# Nanobody design against the molybdopterin synthase sulfur carrier subunit

The target is the bacterial molybdopterin synthase sulfur carrier subunit.

Target sequence: MKIKVKGYFTLRKAMDNKAVLEIEMKNASLGDVLKDLSNRFGEGFSDLIFDPKTKEVKNHILILVNGRHYIFLPKRLATELKEGDEVALFPQIAGG

Starting nanobody, numbered sequentially along its chain: DVQLVESGGGLVQPGGSLRLSCAASGFTESIIFMGWFRQAPGKEREFIGAILVKDGYPWYAYSEKGRFTISRDNSKNTLYLQMNSLRPEDTAVYYCAALAMDGDTDEDIIYWGQGTLVTVSS

Here is the predicted structure of the unmutated complex.
């Protein structure tokens, strides 16, 4: 299945400034997609999304599946993705 | 064409409240979120919070501690910022922003309003 991924702000830069990345995965959860992206782009990407100690998604990171924040999905990071799903990633914005 | 028009700024005493409005018009793209930023003199622009258009879910900057509330009137395409217990350090120009996506090119575009000044002074 093909998944569209869009990173915004500093995540766009960490993803080699691609406006849209299409990835092909078989039977993947949202969490699996995030792992695949971390493998592709390294610590520059993963440090923006995950707490380096706990390995959990940082607070205030916004992850949308087809425009819906993952916290409103019943399975959250374990949500199984489908052909043509869109994942949008927003870093912690202007945090102070 | 595309416009974001802020209103509601002004002079207010410490401890007071203000409600800012941002009316969005002229969008042909899909708006992903609308949000509020502020910039105090000599400082960088600071994110306050935003609301996801599809969910109506407000999300706030890590540093925000509950004095401000963001809401949106879907029928009027208007974003609000309710600011309570205002302090002199809240003095800044407040900007409305919208992240929109052009469906034809899949490019994301951030639109900014002109800003509205809030002054908190005794």
């Amino acid at each position: 299945m093909k998944i569209k991924v869009k990173g915004y702000f500093t995540l766009r830069k960490a993803m080699d400034n691609k406006a849209v990345l299409e990835i092909e995965m078989k039977n993947a959860s949202l969490g699996d997609v995030l792992k695949d992206l971390s493998n592709r782009f390294g610590e520059g990407f993963s440090d923006l999304i995950f707490d380096p100690k706990t390995k959990e998604v940082k607070n205030h990171i916004l992850i949308l599946v087809n425009g819906r924040h993952y916290i409103f999905l019943p399975k959250r990071l374990a949500t199984e993705l489908k052909e043509g799903d869109e994942v949008a990633l927003f870093p912690q914005i202007a945090g102070g | 064409d595309v416009q974001l028009v802020e209103s509601g700024g002004g002079l207010v005493q410490p401890g007071g409240s203000l409600r800012l409005s941002c009316a969005a018009s002229g969008f042909t793209e899909s708006i992903i979120f609308m949000g509020w930023f502020r910039q105090a003199p000599g400082k960088e622009r600071e994110f306050i919070g935003a609301i996801l258009v599809k969910d109506g879910y407000p999300w706030y900057a890590y540093s925000e501690k509950g004095r401000f509330t963001i809401s949106r009137d879907n029928s009027k395409n208007t974003l609000y910022l309710q600011m309570n217990s205002l302090r002199p350090e809240d003095t800044a120009v407040y900007y409305c922003a919208a992240l929109a996506m052009d469906g034809d090119t899949d490019e994301d575009i951030i639109y900014w309003g002109q800003g509205t000044l809030v002054t908190v002074s005794s």

All structures and changes in binding described here are predictions, not measurements.

Trial 1. All told, the D55→P + Y57→F + W59→Y variant is predicted to bind more weakly than the starting design, which remains the current lead. In the binder's original CDR2, D55 forms a salt bridge with target R68 and a hydrogen bond to the target's H69 backbone. Binder Y57 lies against target H69, I71 and F72, and binder W59 against target L62 and I93. The variant cannot be placed reliably, and the loss cannot be traced to any one swap.

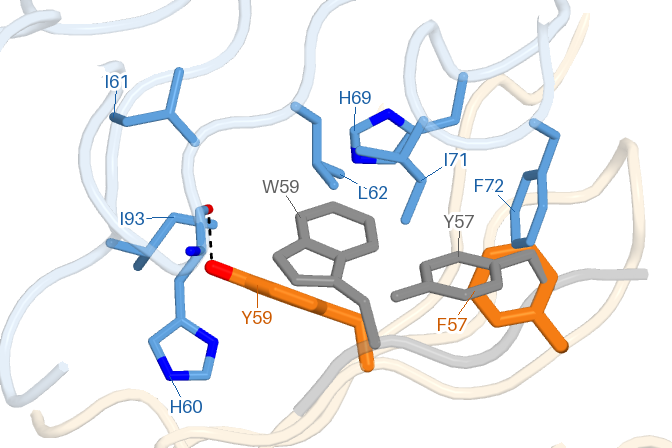
Binder W59→Y + Y57→F near target L62, H69, I71, F72 and I93, with old side chains gray, new ones orange and target residues blue. Here and below, any dashes link polar atoms that lie close in one sampled model; the text counts only contacts that most of the models share.

Trial 2. Consider M101→D + G103→S, which is predicted to improve binding. In CDR3, binder M101 only rests against target K6, whereas the aspartate forms a salt bridge with it, despite the like charge of target E86 nearby. Binder position 103 goes from no steady contact to grazing the same lysine. The new charge pair is the likelier source of the gain, though the swaps are not tested apart. Both are carried forward into the current lead.

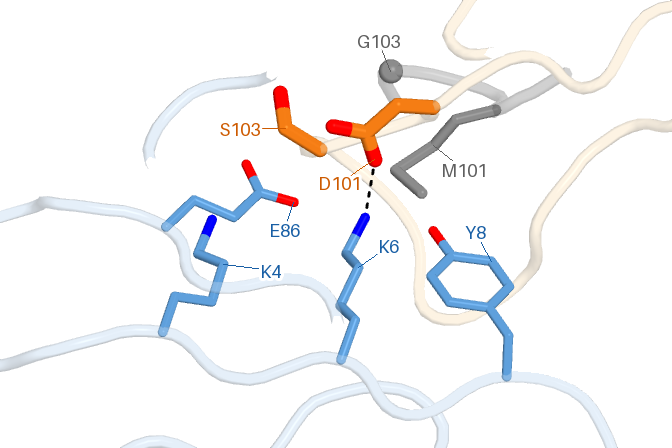
Binder M101→D + G103→S with target K4, K6, Y8 and E86.

Trial 3. If L52→S + Y57→T + D101→L is introduced into the current lead, binding is expected to weaken sharply. In CDR2, binder L52 touches target L64, while binder Y57 covers target L62, H69, I71 and F72. Small polar replacements probably leave that surface poorly filled, and leucine at binder position 101 cannot pair with the charge of target K6. No dependable pose emerges, and the swaps are dropped.

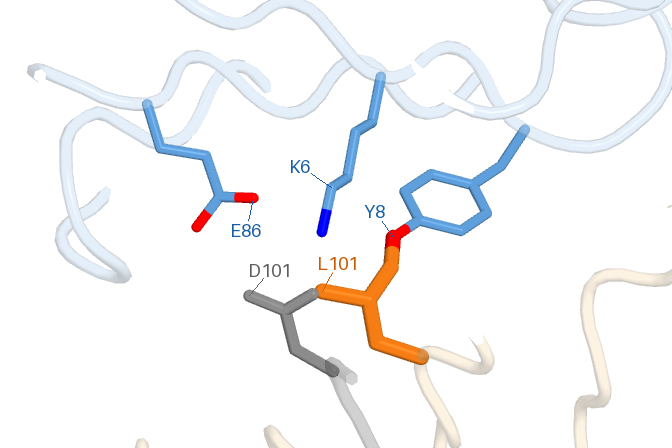
Binder D101→L with target K6, Y8 and E86.

Trial 4. For D55→Q + W59→N + D101→G, the predicted outcome is a much looser binder than the current lead. The swaps remove the charges that pair with target R68 and K6. They also remove the tryptophan that hydrogen-bonds to the target's H60 backbone and sits against target L62, F90 and I93. Asparagine can donate a hydrogen bond but offers little nonpolar surface. The variant's own contacts are uncertain, and it is not kept.

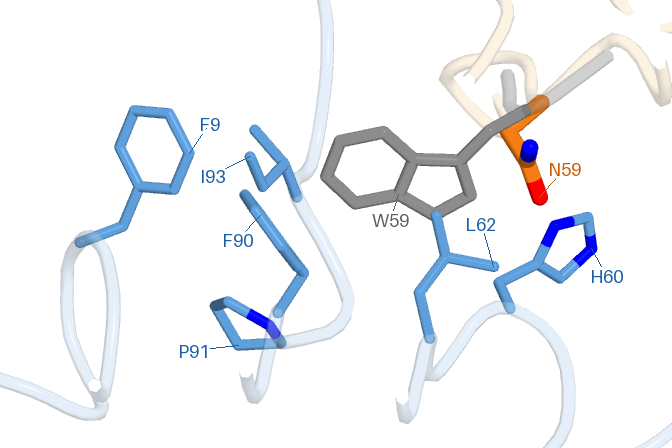
Binder W59→N, laid onto the earlier design's pose, with target H60, L62, F90 and I93.

Trial 5. If the binder is given L52→N, it is predicted to bind far worse than the current lead. The leucine contacts target L64, and with asparagine there the complex has no trustworthy pose. Because this swap comes alone and changes size little, it suggests that this spot in CDR2 needs a nonpolar side chain. Leucine stays.

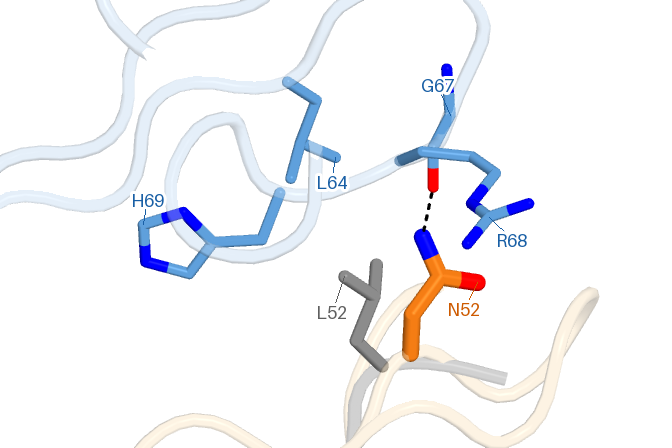
Binder L52→N with target L64, G67, R68 and H69.

Trial 6. Overall, the F33→K + L52→T + W59→R variant is modelled as binding much more weakly than the current lead. Binder F33, in CDR1, joins binder L52 and W59 in covering the patch formed by target L62, L64, F90 and I93. Burying positive charges against this greasy surface is probably costly, although there is no reliable structure to confirm it. None of the swaps is kept.

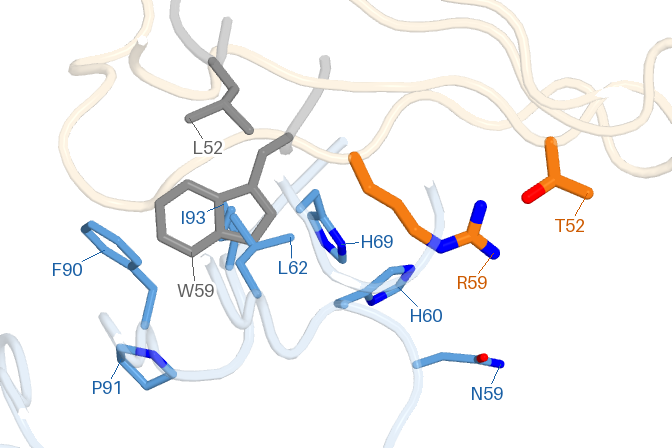
Binder W59→R + L52→T with target H60, L62, H69, F90 and I93.

Trial 7. Consider Y57→V + D102→L + S103→G, which greatly worsens predicted binding relative to the current lead. Binder D102 has no steady contact, and binder S103 only brushes target K6. Suspicion therefore falls on the loss of binder Y57, whose broad contact with target L62, H69, I71 and F72 would be hard for valine to match. The variant has no clear pose to test that idea against, and it is set aside.

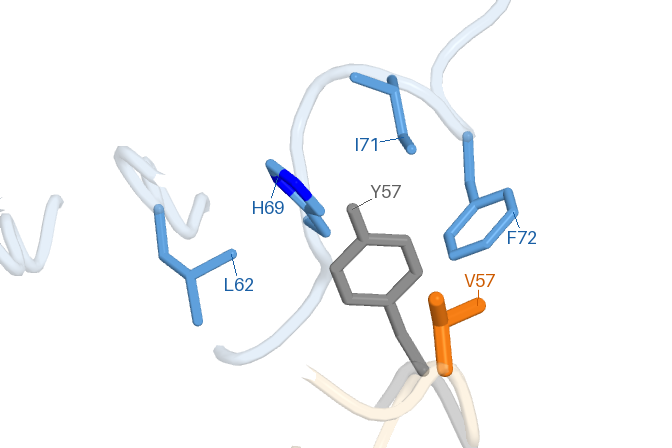
Binder Y57→V, laid onto the earlier design's pose, with target L62, H69, I71 and F72.

Trial 8. If L99→F + T105→S is introduced, binding is expected to weaken relative to the current lead. In CDR3, binder L99 touches target Y8 and F90; phenylalanine keeps these and reaches target F9 as well. Binder S105 skims target A19, where threonine has no steady contact. Target L62 also trades its contact with binder F33 for one with binder L52. These changes do not explain the loss, and the pair is dropped.

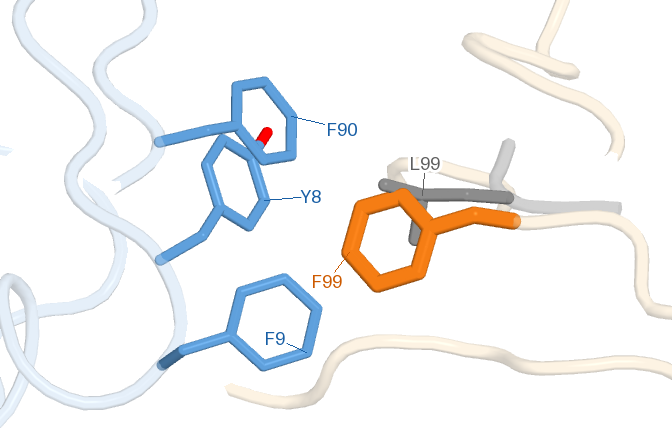
Binder L99→F with target Y8, F9 and F90.

Trial 9. For K54→L, the computed outcome is a looser binder than the current lead. Binder K54, in CDR2, hydrogen-bonds to the backbone of target N66 and rests on target G67. Leucine touches target G67 and R68, but the hydrogen bond is gone. This target loop seems to favor a polar partner over added nonpolar contact, and lysine stays.

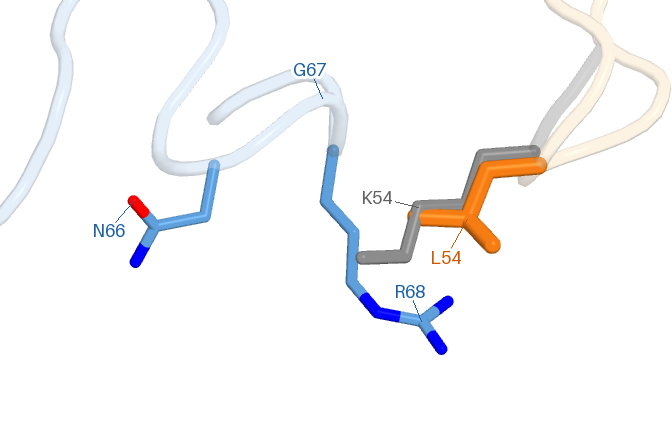
Binder K54→L with target N66, G67 and R68.

Trial 10. If the binder is given L99→F + D104→L + I110→F, it is predicted to bind better, and this variant becomes the current lead. Binder F99 again adds target F9 to its contacts with target Y8 and F90. Binder F110 also meets target F9, whereas isoleucine makes no steady contact, and binder position 104 has none before or after. Elsewhere, binder S63 gains a backbone hydrogen bond with target A94, and binder W59 settles against target H60. Since L99→F also appears in the weaker variant of trial 8, its value may depend on a neighboring ring at binder position 110, though D104→L could contribute too.

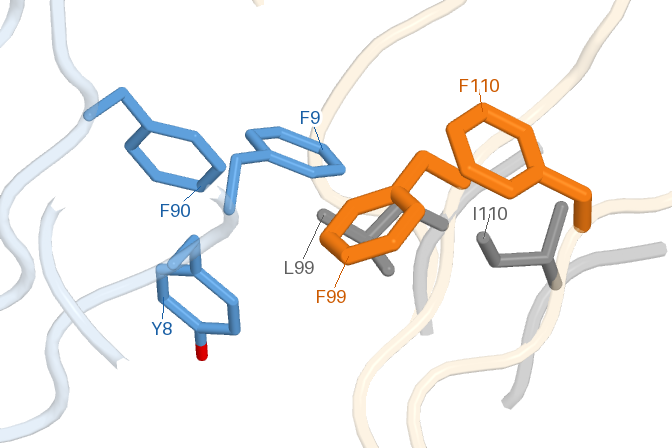
Binder L99→F + I110→F with target Y8, F9 and F90.

Trial 11. All told, the F33→R + D101→W variant is predicted to bind far more weakly than the current lead. Binder F33 lies against target F90, while binder D101 pairs with target K6 and now also hydrogen-bonds to target Y8. The swaps put a charge at a nonpolar contact and a bulky ring at a charged one, so either could be responsible. The variant cannot be positioned with confidence and is discarded.

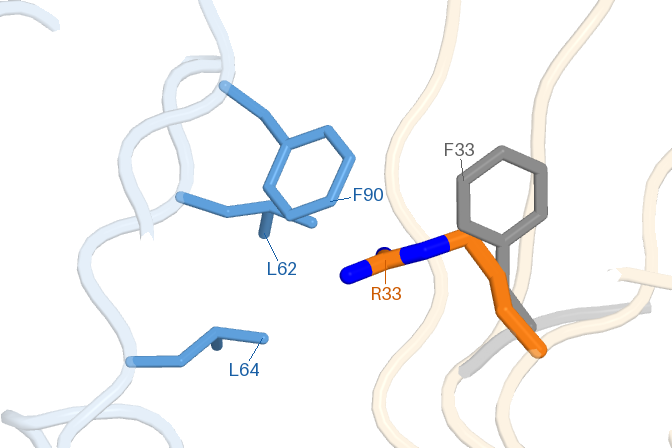
Binder F33→R, laid onto the earlier design's pose, with target L62, L64 and F90.

Trial 12. Consider Y57→Q + W59→M, which leaves computed binding far below that of the current lead. Flexible chains replace the CDR2 rings that together cover target H60, L62, H69, I71, F72, F90 and I93. Methionine also lacks tryptophan's ring NH, a suitable donor for the target's H60 backbone. No reliable pose results, plausibly because the interface depends on these broad, rigid surfaces. Both rings stay.

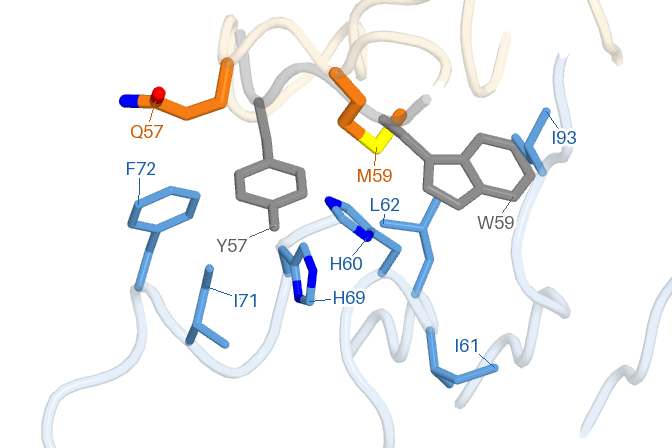
Binder W59→M + Y57→Q with target H60, L62, H69, I71, F72 and I93.

Trial 13. If W59→M + D101→I is introduced into the current lead, binding is expected to fall steeply. Neither new side chain can reproduce the old polar contacts, from binder W59 to the target's H60 backbone and from binder D101 to target K6 and Y8. Hydrophobicity alone appears insufficient at one or both positions, but the variant's placement is too uncertain to say more. It is not kept.

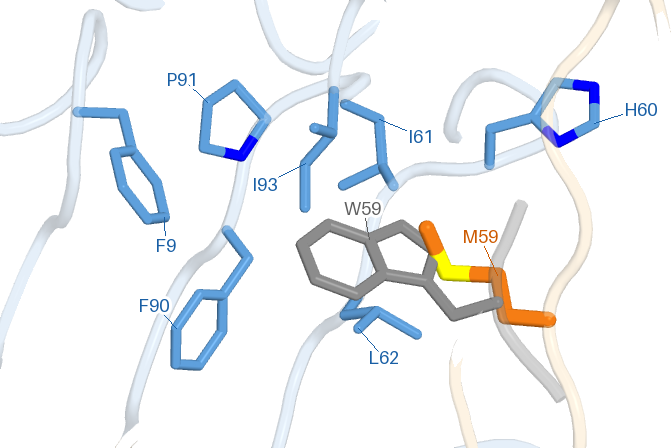
Binder W59→M with target F9, H60, L62, F90 and I93.

Trial 14. For A100→G, the predicted outcome is a tighter binder, which becomes the current lead. Neither residue at this CDR3 position contacts the target steadily, and binder S63 loses its hydrogen bonding to target A94, so the contacts do not explain the gain. One possibility is that glycine allows a backbone shape that better seats the neighboring binder residues F99 and D101.

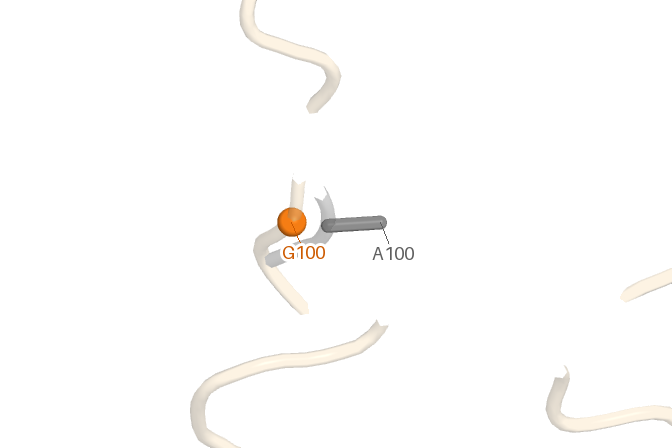
Binder A100→G, with no target residue close enough to be drawn.

Trial 15. If the binder is given T105→S, it is expected to bind about as well as the current lead, which stays unchanged. Neither side chain makes steady contact with the target here. This hints that the loss in trial 8 comes from L99→F rather than T105→S, although the surrounding CDR3 differs between the two trials.

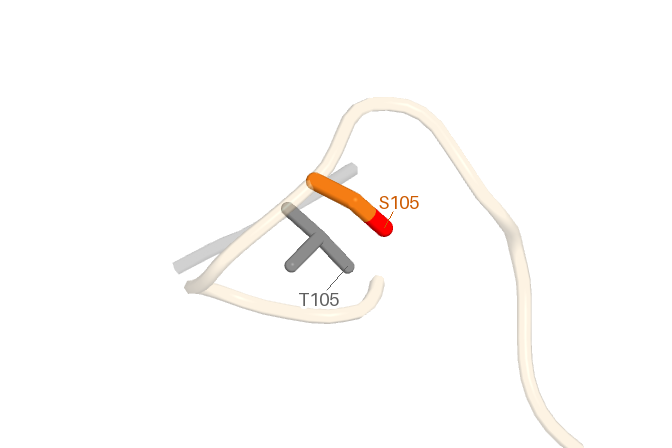
Binder T105→S, with no target residue near enough to show.

Trial 16. Overall, the D108→Q variant is modelled as binding more weakly than the current lead. Binder D108, in CDR3, touches target Y8 and forms a salt bridge with R12 in a target helix. Glutamine keeps the tyrosine contact and hydrogen-bonds to the backbone of target G7, but loses the salt bridge. The neutral bond apparently does not make up for the charge pair, and aspartate stays.

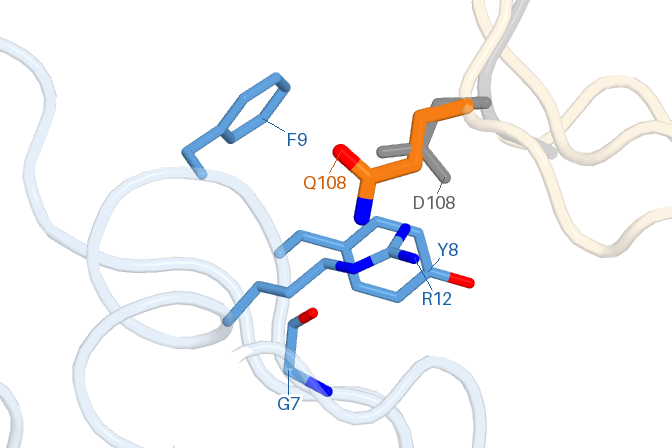
Binder D108→Q with target G7, Y8, F9 and R12.

Trial 17. Consider W59→I + D101→Q, which is predicted to bind much worse than the current lead. Isoleucine probably cannot span target H60, L62, F90 and I93 as tryptophan does. Glutamine is polar but has no charge to offer target K6. The new contacts cannot be established, nor the effects separated, and both swaps are dropped.

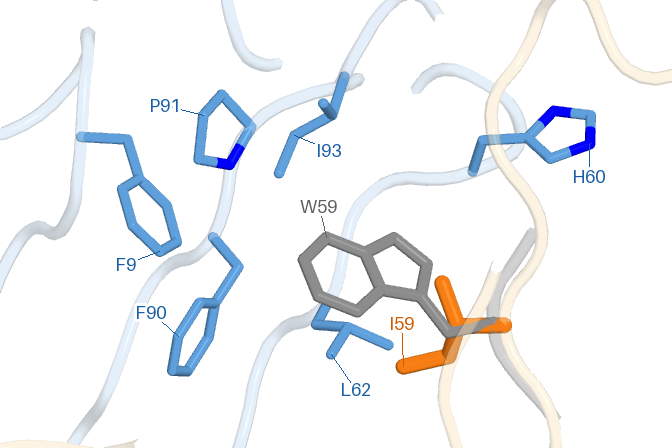
Binder W59→I, laid onto the earlier design's pose, with target H60, L62, F90 and I93.

Trial 18. If D101→I is introduced alone, binding is expected to weaken greatly, so the current lead stands. Isoleucine still touches target K6 and Y8 but gives up the salt bridge and hydrogen bond to them. Binder E46, L52 and F99 also lose contact with target G95, H69 and F9, respectively. The aspartate's polar bonds seem to outweigh any repulsion from target E86. This swap alone could account for trial 13, leaving the cost of W59→M unresolved.

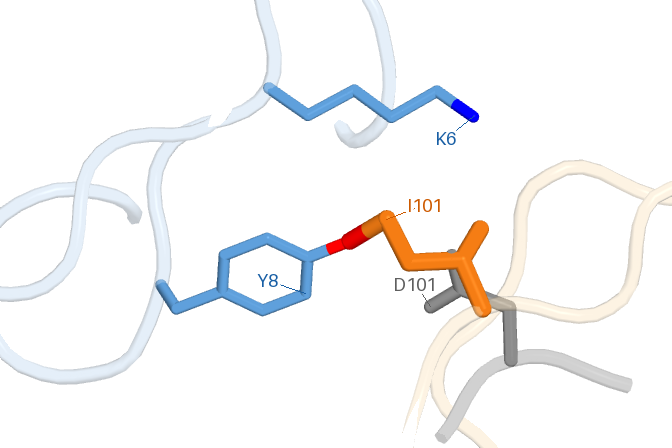
Binder D101→I with target K6 and Y8.

Trial 19. For G100→A + L104→E, the computed outcome is a looser binder than the current lead. Neither CDR3 position has a steady target contact before or after, so the contacts offer no explanation. Undoing the favorable swap of trial 14 may be enough to cause the loss, and the glutamate's own effect is unknown. Neither swap is kept.

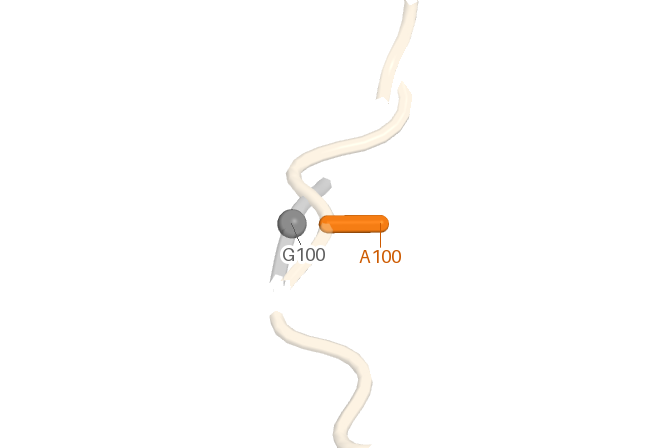
Binder G100→A, with no target residue close enough to appear.

The best design overall comes from trial 14 and carries L99→F + A100→G + M101→D + G103→S + D104→L + I110→F, all in CDR3. It is predicted to bind far better than the starting design, with moderate confidence in the modelled interface.

Final sequence: DVQLVESGGGLVQPGGSLRLSCAASGFTESIIFMGWFRQAPGKEREFIGAILVKDGYPWYAYSEKGRFTISRDNSKNTLYLQMNSLRPEDTAVYYCAAFGDDSLTDEDIFYWGQGTLVTVSS

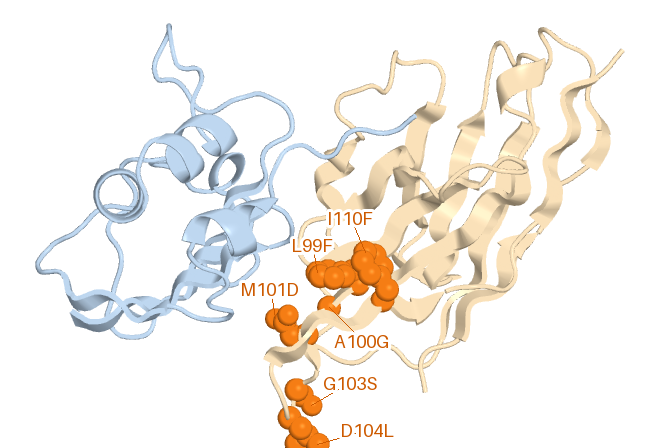
The whole final complex, with the target pale blue, the binder pale orange and side chains that differ from the start as orange spheres.

The predictions favor a binder that covers the nonpolar surface around target L62, L64, I71, F72, F90 and I93 with large hydrophobic side chains. Binder F33, L52, Y57 and W59 do most of this, helped by framework F47. The evidence is most direct for binder L52, since the rings at 33, 57 and 59 are only changed alongside other swaps. Against target Y8, F9 and F90, the favored design pairs binder F99 with F110, and it has glycine at position 100.

Around this core, the predictions favor matched polar partners: binder D101 for target K6 and Y8, binder D108 for target R12, and binder K54 for the target's N66 backbone. In the final model, binder D106 also pairs with target K6, and binder D55 hydrogen-bonds to the target's H69 backbone, though neither is tested alone. The changes to avoid, by these predictions, are making the core smaller, more polar or charged, and trading the surrounding salt bridges and hydrogen bonds for nonpolar contact.